The starting design was a nanobody of 116 residues, set against a transglutaminase-like superfamily protein from the Bacteroidota/Chlorobiota group.

Target sequence: MKVLPNFTIEAKGNISEEFLKRSILSFHQATSYIQNLVYGRNSNKDDLTTVLTDNRGTCSTKHAILNQLAIEHEMNDIKLMLGIFKMNAINTPITASTLSKNHLEYIPEAHTYLKHKDNYFDFTRRNSSPNNFLNDLLFETEIQASEINQGKIQIHKTFLVDWLNKNTDINYSLNDLWEIREQCIRDLSQ

Starting nanobody, numbered sequentially rather than by an antibody scheme: QVQLQESGGGLVQAGGSLRLSCVASGRTVEELSIVWFRQAPGKERKFVAAIEGDSTRYAESVKGRFTISRDNAKNTVHLQMNSLKPEDTAVYYCHSLDFTTFRHYWGKGTQVTVSS

Folding the sequences together gives this model.
């Protein structure tokens, strides 16, 4: 059975203290609480405590705050990951129309998650599972919490440029592809 | 619906003892994770002690002086506070977060004042 290490939360840093203020006393309580939060953009992307003060987060901010909580407790083998996967009509059905209209089987899409000893964990939403993206994973790398904004976008766009160069039958510029990707993201937000 | 009510606060001289109680209704204290917080005037609310199942834990500032315990027959959690210091002066709150519903339940607080 795949489980993250469960450790007691002590007052070891700013992130730990914010969890303790909410009676969240162990790492498994923290992952459960974070997973249940409404999906949404945080008021300050550079302040991970806004996941708790805004009571919402994205895949990036939810996983980054959990990663920082683990780091404050010296659990450095719980890694914050950025993956690029084939976002397609099977794993992401709401994108089917936009992909079909633009003659794409898939778009390489960035997703943030946690990894520990070759096991994958996704706390984005209550129904999230690593199975939603693992079979379609193209690339993954460890990132730091400071990289979840501009760093994530840079890694994603760099991958897309390389992907377009290797898939010459796709006649979109990076700009065009990015706009199609943005439409898929808007579709997911409905 | 869970309700929590604290009692047992008061004025005590430094070095003295008080015993706080948090009575739960709507649910049993065996089912709940009960946490004591305290808030001094003009300060943020701070963690003091917690009990969940067989597990207890304490803020560093109270270890060895405070003891949290559960009385299932009275549906009550107690905080025994010994060797009290003026720095322990605060309103003490009991709290529970339900990890099934993700609802927060707070008591109204009880004042503890430790005079020198």

Its CDR3 lay along a target helix, with Leu97, Phe99 and Phe102 covering the target's Gln29, Ser32, Tyr33, Asn36 and nearby Ile24. In CDR2, Arg57 reached the target loop at Thr8 to Glu10. Val35, Phe37 and His95 gathered around the target's Ser23, and framework Glu44 formed a salt bridge with the target's Lys21. All structures and effects of substitutions described here were inferred by computation, not measured.

The first variant carried V35L, L97W and F99S, and the model indicated greatly impaired binding. No reliable placement emerged. Larger side chains may have crowded the target's Ser23 to Leu25, while serine removed a ring that had covered Ile24 and Gln29.

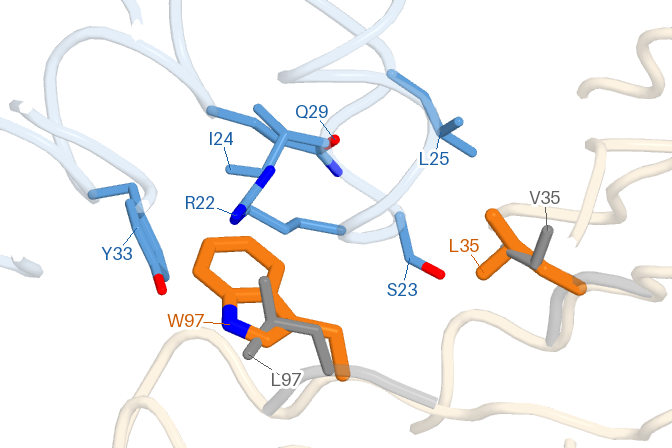
L97W and V35L laid onto the earlier pose near the target's Ser23, Ile24 and Tyr33, with old side chains gray, new ones orange and target residues blue. Here and below, any dashes link polar atoms that lie close in one sampled model; some don't hold up in repeat predictions, and the text doesn't count them.

With G53D, D54G and F102N, predicted engagement intensified, and all three were carried forward. Neither CDR2 position touched the target steadily, before or after. Phe102 had rested against the target's Ser32, Tyr33 and Asn36, whereas Asn102 stayed against Tyr33 and hydrogen-bonded to its backbone. The binder also gained hydrogen bonds from His104 to Tyr33 and from Phe99's backbone to Asn36, suggesting that a smaller, polar residue let CDR3 settle.

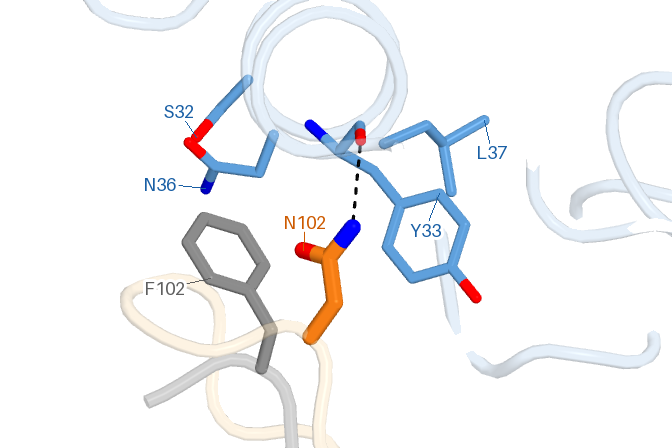
F102N beside the target's Ser32, Tyr33 and Asn36.

L97V with F99L boosted predicted affinity, giving a new best design so far. Val97 traded the target's Ile24 for Ser23 while keeping Tyr33. Leu99 gave up Ile24 for Tyr33, and the binder's His104 now leaned on that tyrosine too. Smaller hydrophobic side chains perhaps let the loop close around it.

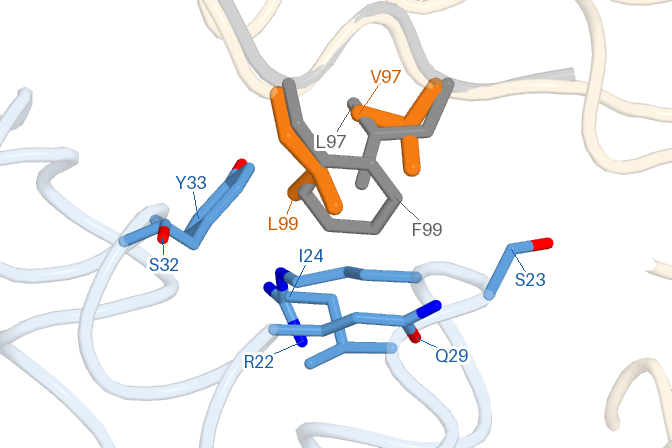
F99L and L97V near the target's Ser23, Ile24, Gln29 and Tyr33.

R57L, V97Y and T100V likely made a far looser binder, with no dependable pose. Leucine could not reproduce Arg57's salt bridge to the target's Glu10 or its hydrogen bonds to the backbones of Ile9 and Leu25. Tyrosine may also have overfilled position 97, while Thr100 had only grazed the target.

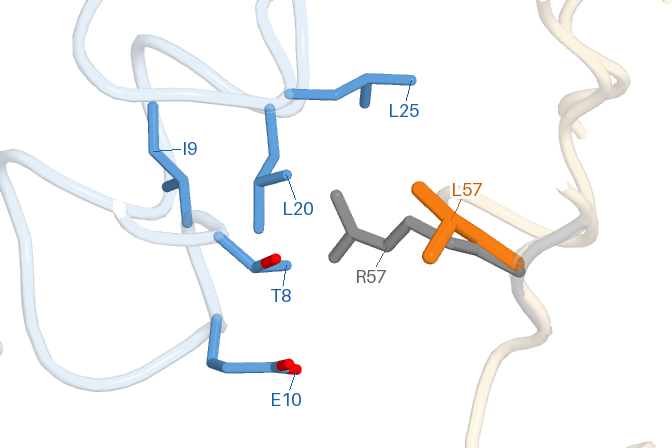
R57L laid onto the earlier pose near the target's Ile9, Glu10 and Leu25.

According to the model, V97L, L99F and N102F decreased binding sharply. They restored the original CDR3 and its contacts, losing the hydrogen bonds from position 102 to the target's Tyr33 backbone and from 99 to Asn36. His104 no longer leaned on Tyr33. Since the CDR2 substitutions remained, the earlier gains probably depended on CDR3.

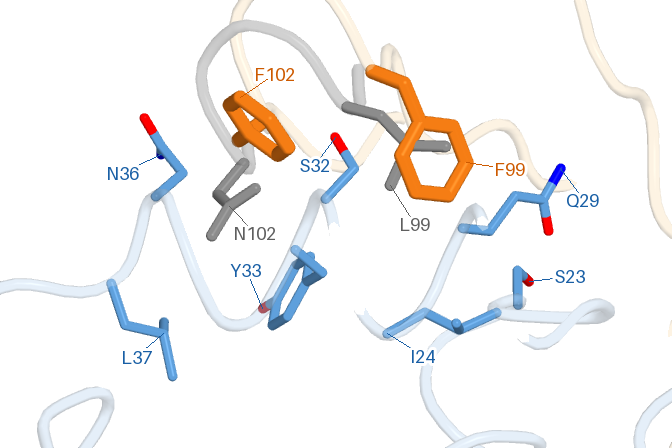
L99F and N102F beside the target's Ile24, Gln29, Tyr33 and Asn36.

When R57L and L99M were introduced, binding was expected to weaken. Met99 kept leucine's contacts and added the target's Ile24, and the binder's Ala50 met Leu25. Leu57, however, held only Thr8, and the added nonpolar contact apparently did not replace arginine's polar bonds.

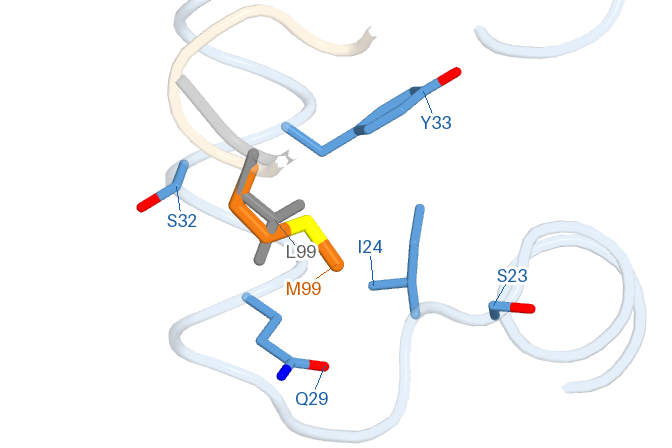
L99M near the target's Ile24, Gln29 and Tyr33.

For V35L, L99Y and T100P, the model indicated severely impaired binding and could not place the binder with confidence. Leu35 may have crowded the target's Ser23, Tyr99 brought a hydroxyl toward the helix, and proline could have distorted the backbone next to the hydrogen bond with Asn36. Any of these might have been responsible.

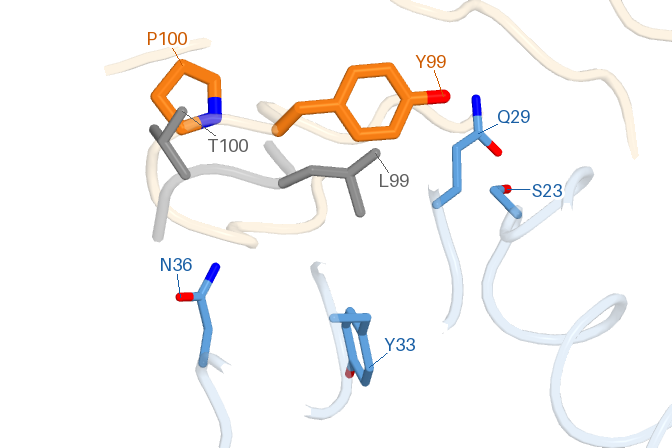
L99Y and T100P laid onto the earlier pose near the target's Gln29, Tyr33 and Asn36.

Predicted engagement by the R57E, L99F and T100N variant waned steeply. Phe99 added the target's Ile24, and Asn100's backbone bonded to Asn36. But Glu57 merely brushed Thr8, and its negative charge plausibly repelled the target's Glu10. The binder's Glu44 also lost its salt bridge to Lys21, and Val97 left Ser23, despite new contacts elsewhere with Leu25 and Gln29.

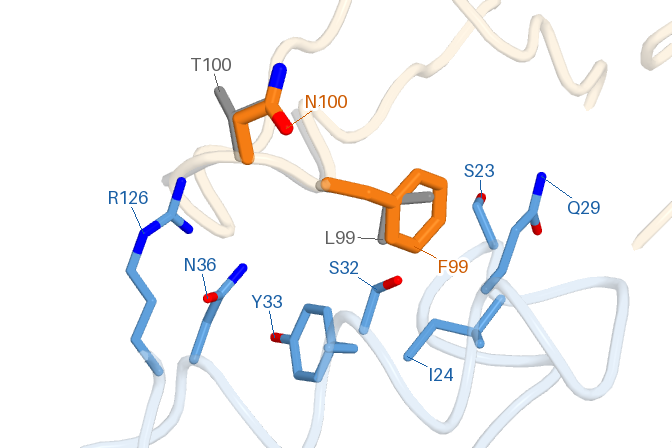
L99F and T100N beside the target's Ile24, Tyr33, Asn36 and Arg126.

R57W with L99D badly compromised predicted affinity, leaving no trustworthy pose. Tryptophan offered no charge for the target's Glu10, and aspartate put a charge where leucine had nestled against Gln29 and Tyr33, which was probably costly.

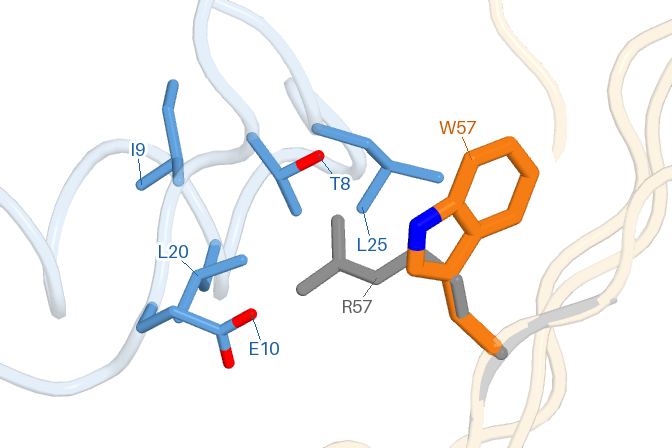
R57W laid onto the earlier pose near the target's Thr8, Ile9 and Glu10.

R57Q and H104W likely gave a much looser binder than the best design so far, and its position was uncertain. Glutamine can donate hydrogen bonds but is shorter than arginine and neutral. Tryptophan may have been too large where His104 had touched the target's Arg22 and hydrogen-bonded to Tyr33.

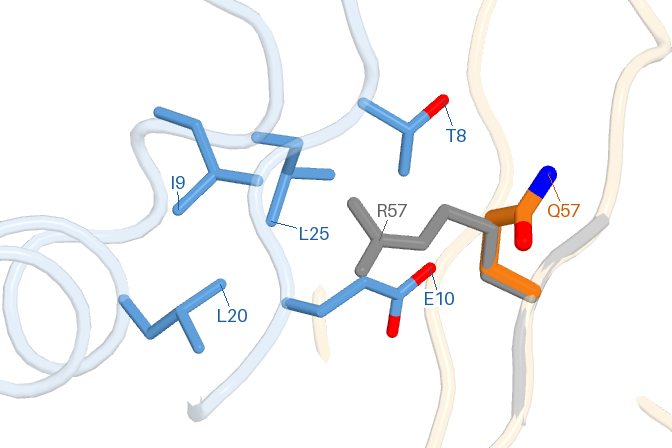
R57Q laid onto the earlier pose near the target's Ile9, Glu10 and Leu25.

In the model, E52K with R57I decreased binding. Glu52 had hydrogen-bonded to the target's Gln29, which lysine scarcely reached, and Ile57 retained only nonpolar contact with Leu25. A positive charge at 52 did not appear to substitute for the one at 57.

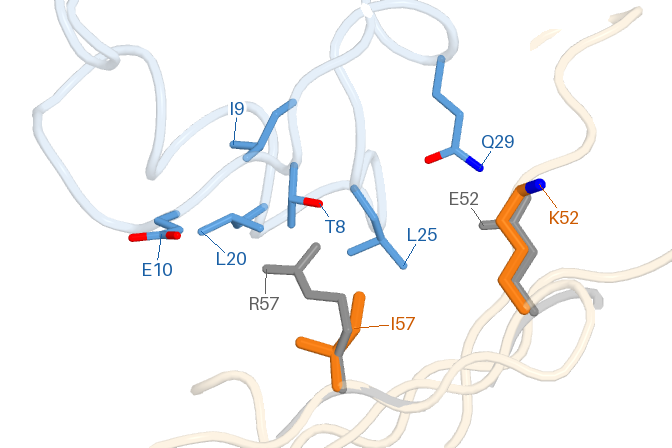
R57I and E52K near the target's Glu10, Leu25 and Gln29.

Once R57S and T101Y were introduced, binding was expected to weaken greatly, and no credible pose was found. Serine was presumably too short to span arginine's partners. Thr101 had only skimmed the target's Asn36 and Arg126, so its contacts said little about tyrosine's effect.

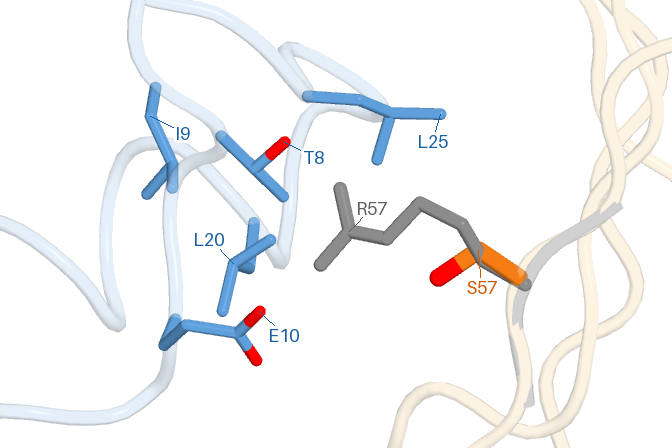
R57S laid onto the earlier pose near the target's Ile9, Glu10 and Leu25.

The prediction for R57I with T100I was heavily impaired binding. Ile100 made backbone hydrogen bonds to the target's Asn36 and Arg126, but Ile57 touched only Thr8. The loss exceeded that of R57I with E52K, a difference the contacts did not explain.

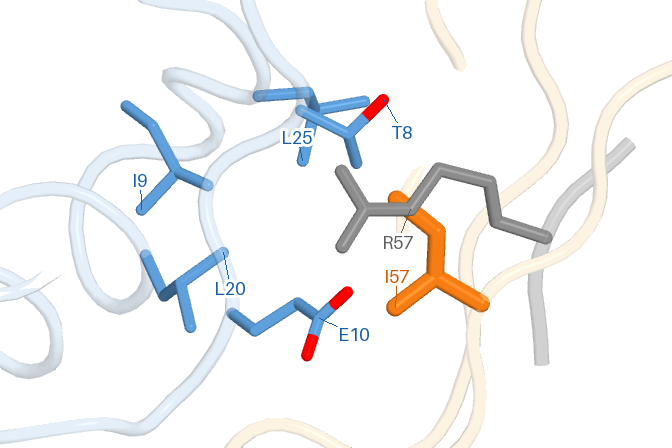
R57I near the target's Thr8, Glu10 and Leu25.

With A50P, R57I and L99N, modelled engagement fell drastically, and the binder had no convincing placement. Besides the loss of arginine, asparagine made position 99 smaller and polar. Proline may have disturbed the strand at Ala50, which had sat just within reach of the target's Leu25.

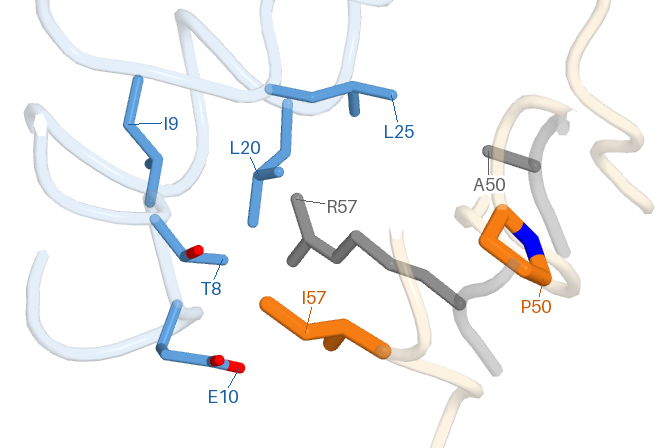
R57I and A50P laid onto the earlier pose near the target's Glu10 and Leu25.

E52Q, T56G and L99F boosted predicted affinity and were kept. Gln52 exchanged the hydrogen bond to the target's Gln29 for one to Leu25's backbone. Position 56 still made no steady contact. Phe99 added Ile24 while keeping Gln29, Tyr33 and Asn36. The binder's His95 gained Arg22, although Arg57 left Thr8 and Val97 left Ser23. Phe99 had also appeared in weaker variants, so its value may have depended on keeping both Arg57 and Asn102.

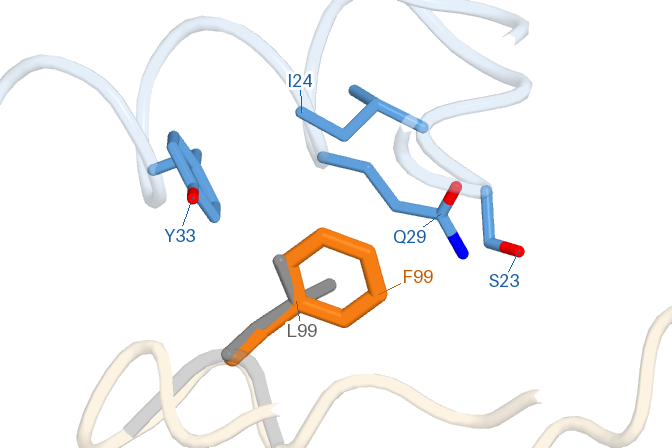
L99F beside the target's Ile24, Gln29 and Tyr33.

That variant was the best overall, predicted to bind far better than the start, with a confidently modelled interface. It differed by E52Q, G53D, D54G, T56G, L97V and F102N.

Final sequence: QVQLQESGGGLVQAGGSLRLSCVASGRTVEELSIVWFRQAPGKERKFVAAIQDGSGRYAESVKGRFTISRDNAKNTVHLQMNSLKPEDTAVYYCHSVDFTTNRHYWGKGTQVTVSS

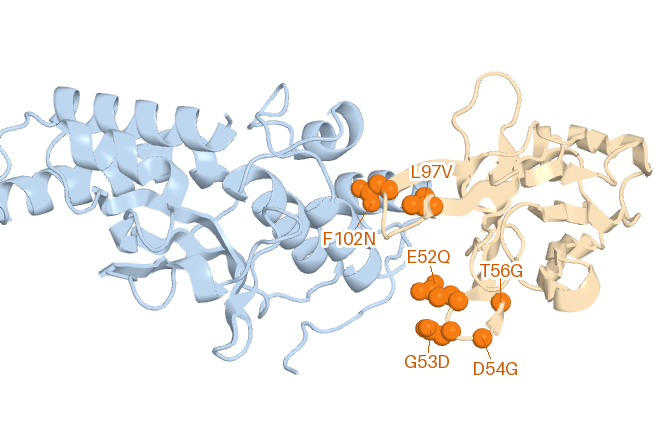
The final complex, with the target pale blue, the binder pale orange and side chains that differ from the start as orange spheres.

Because substitutions came in groups, the lessons for single positions remain inferences. The predictions favored a long, positive side chain at binder position 57, pairing with the target's Glu10 and bonding to the backbones of Ile9 and Leu25. Every variant lacking that arginine fared worse.

Around the target's Tyr33, they favored compact valine at 97, hydrophobic phenylalanine or leucine at 99, and hydrogen-bonding Asn102 and His104. Gln52 suited the backbone of the target's Leu25. The binder's Val35, Phe37, Glu44 and His95 held the target from Leu20 to Ser23, though only Val35 was varied.

The predictions argued against extra bulk at 35, 97, 102 or 104, small polar or charged residues at 99, and prolines at 50 or 100. Above all, they discouraged giving up the polar bonds at 57 in exchange for contacts elsewhere.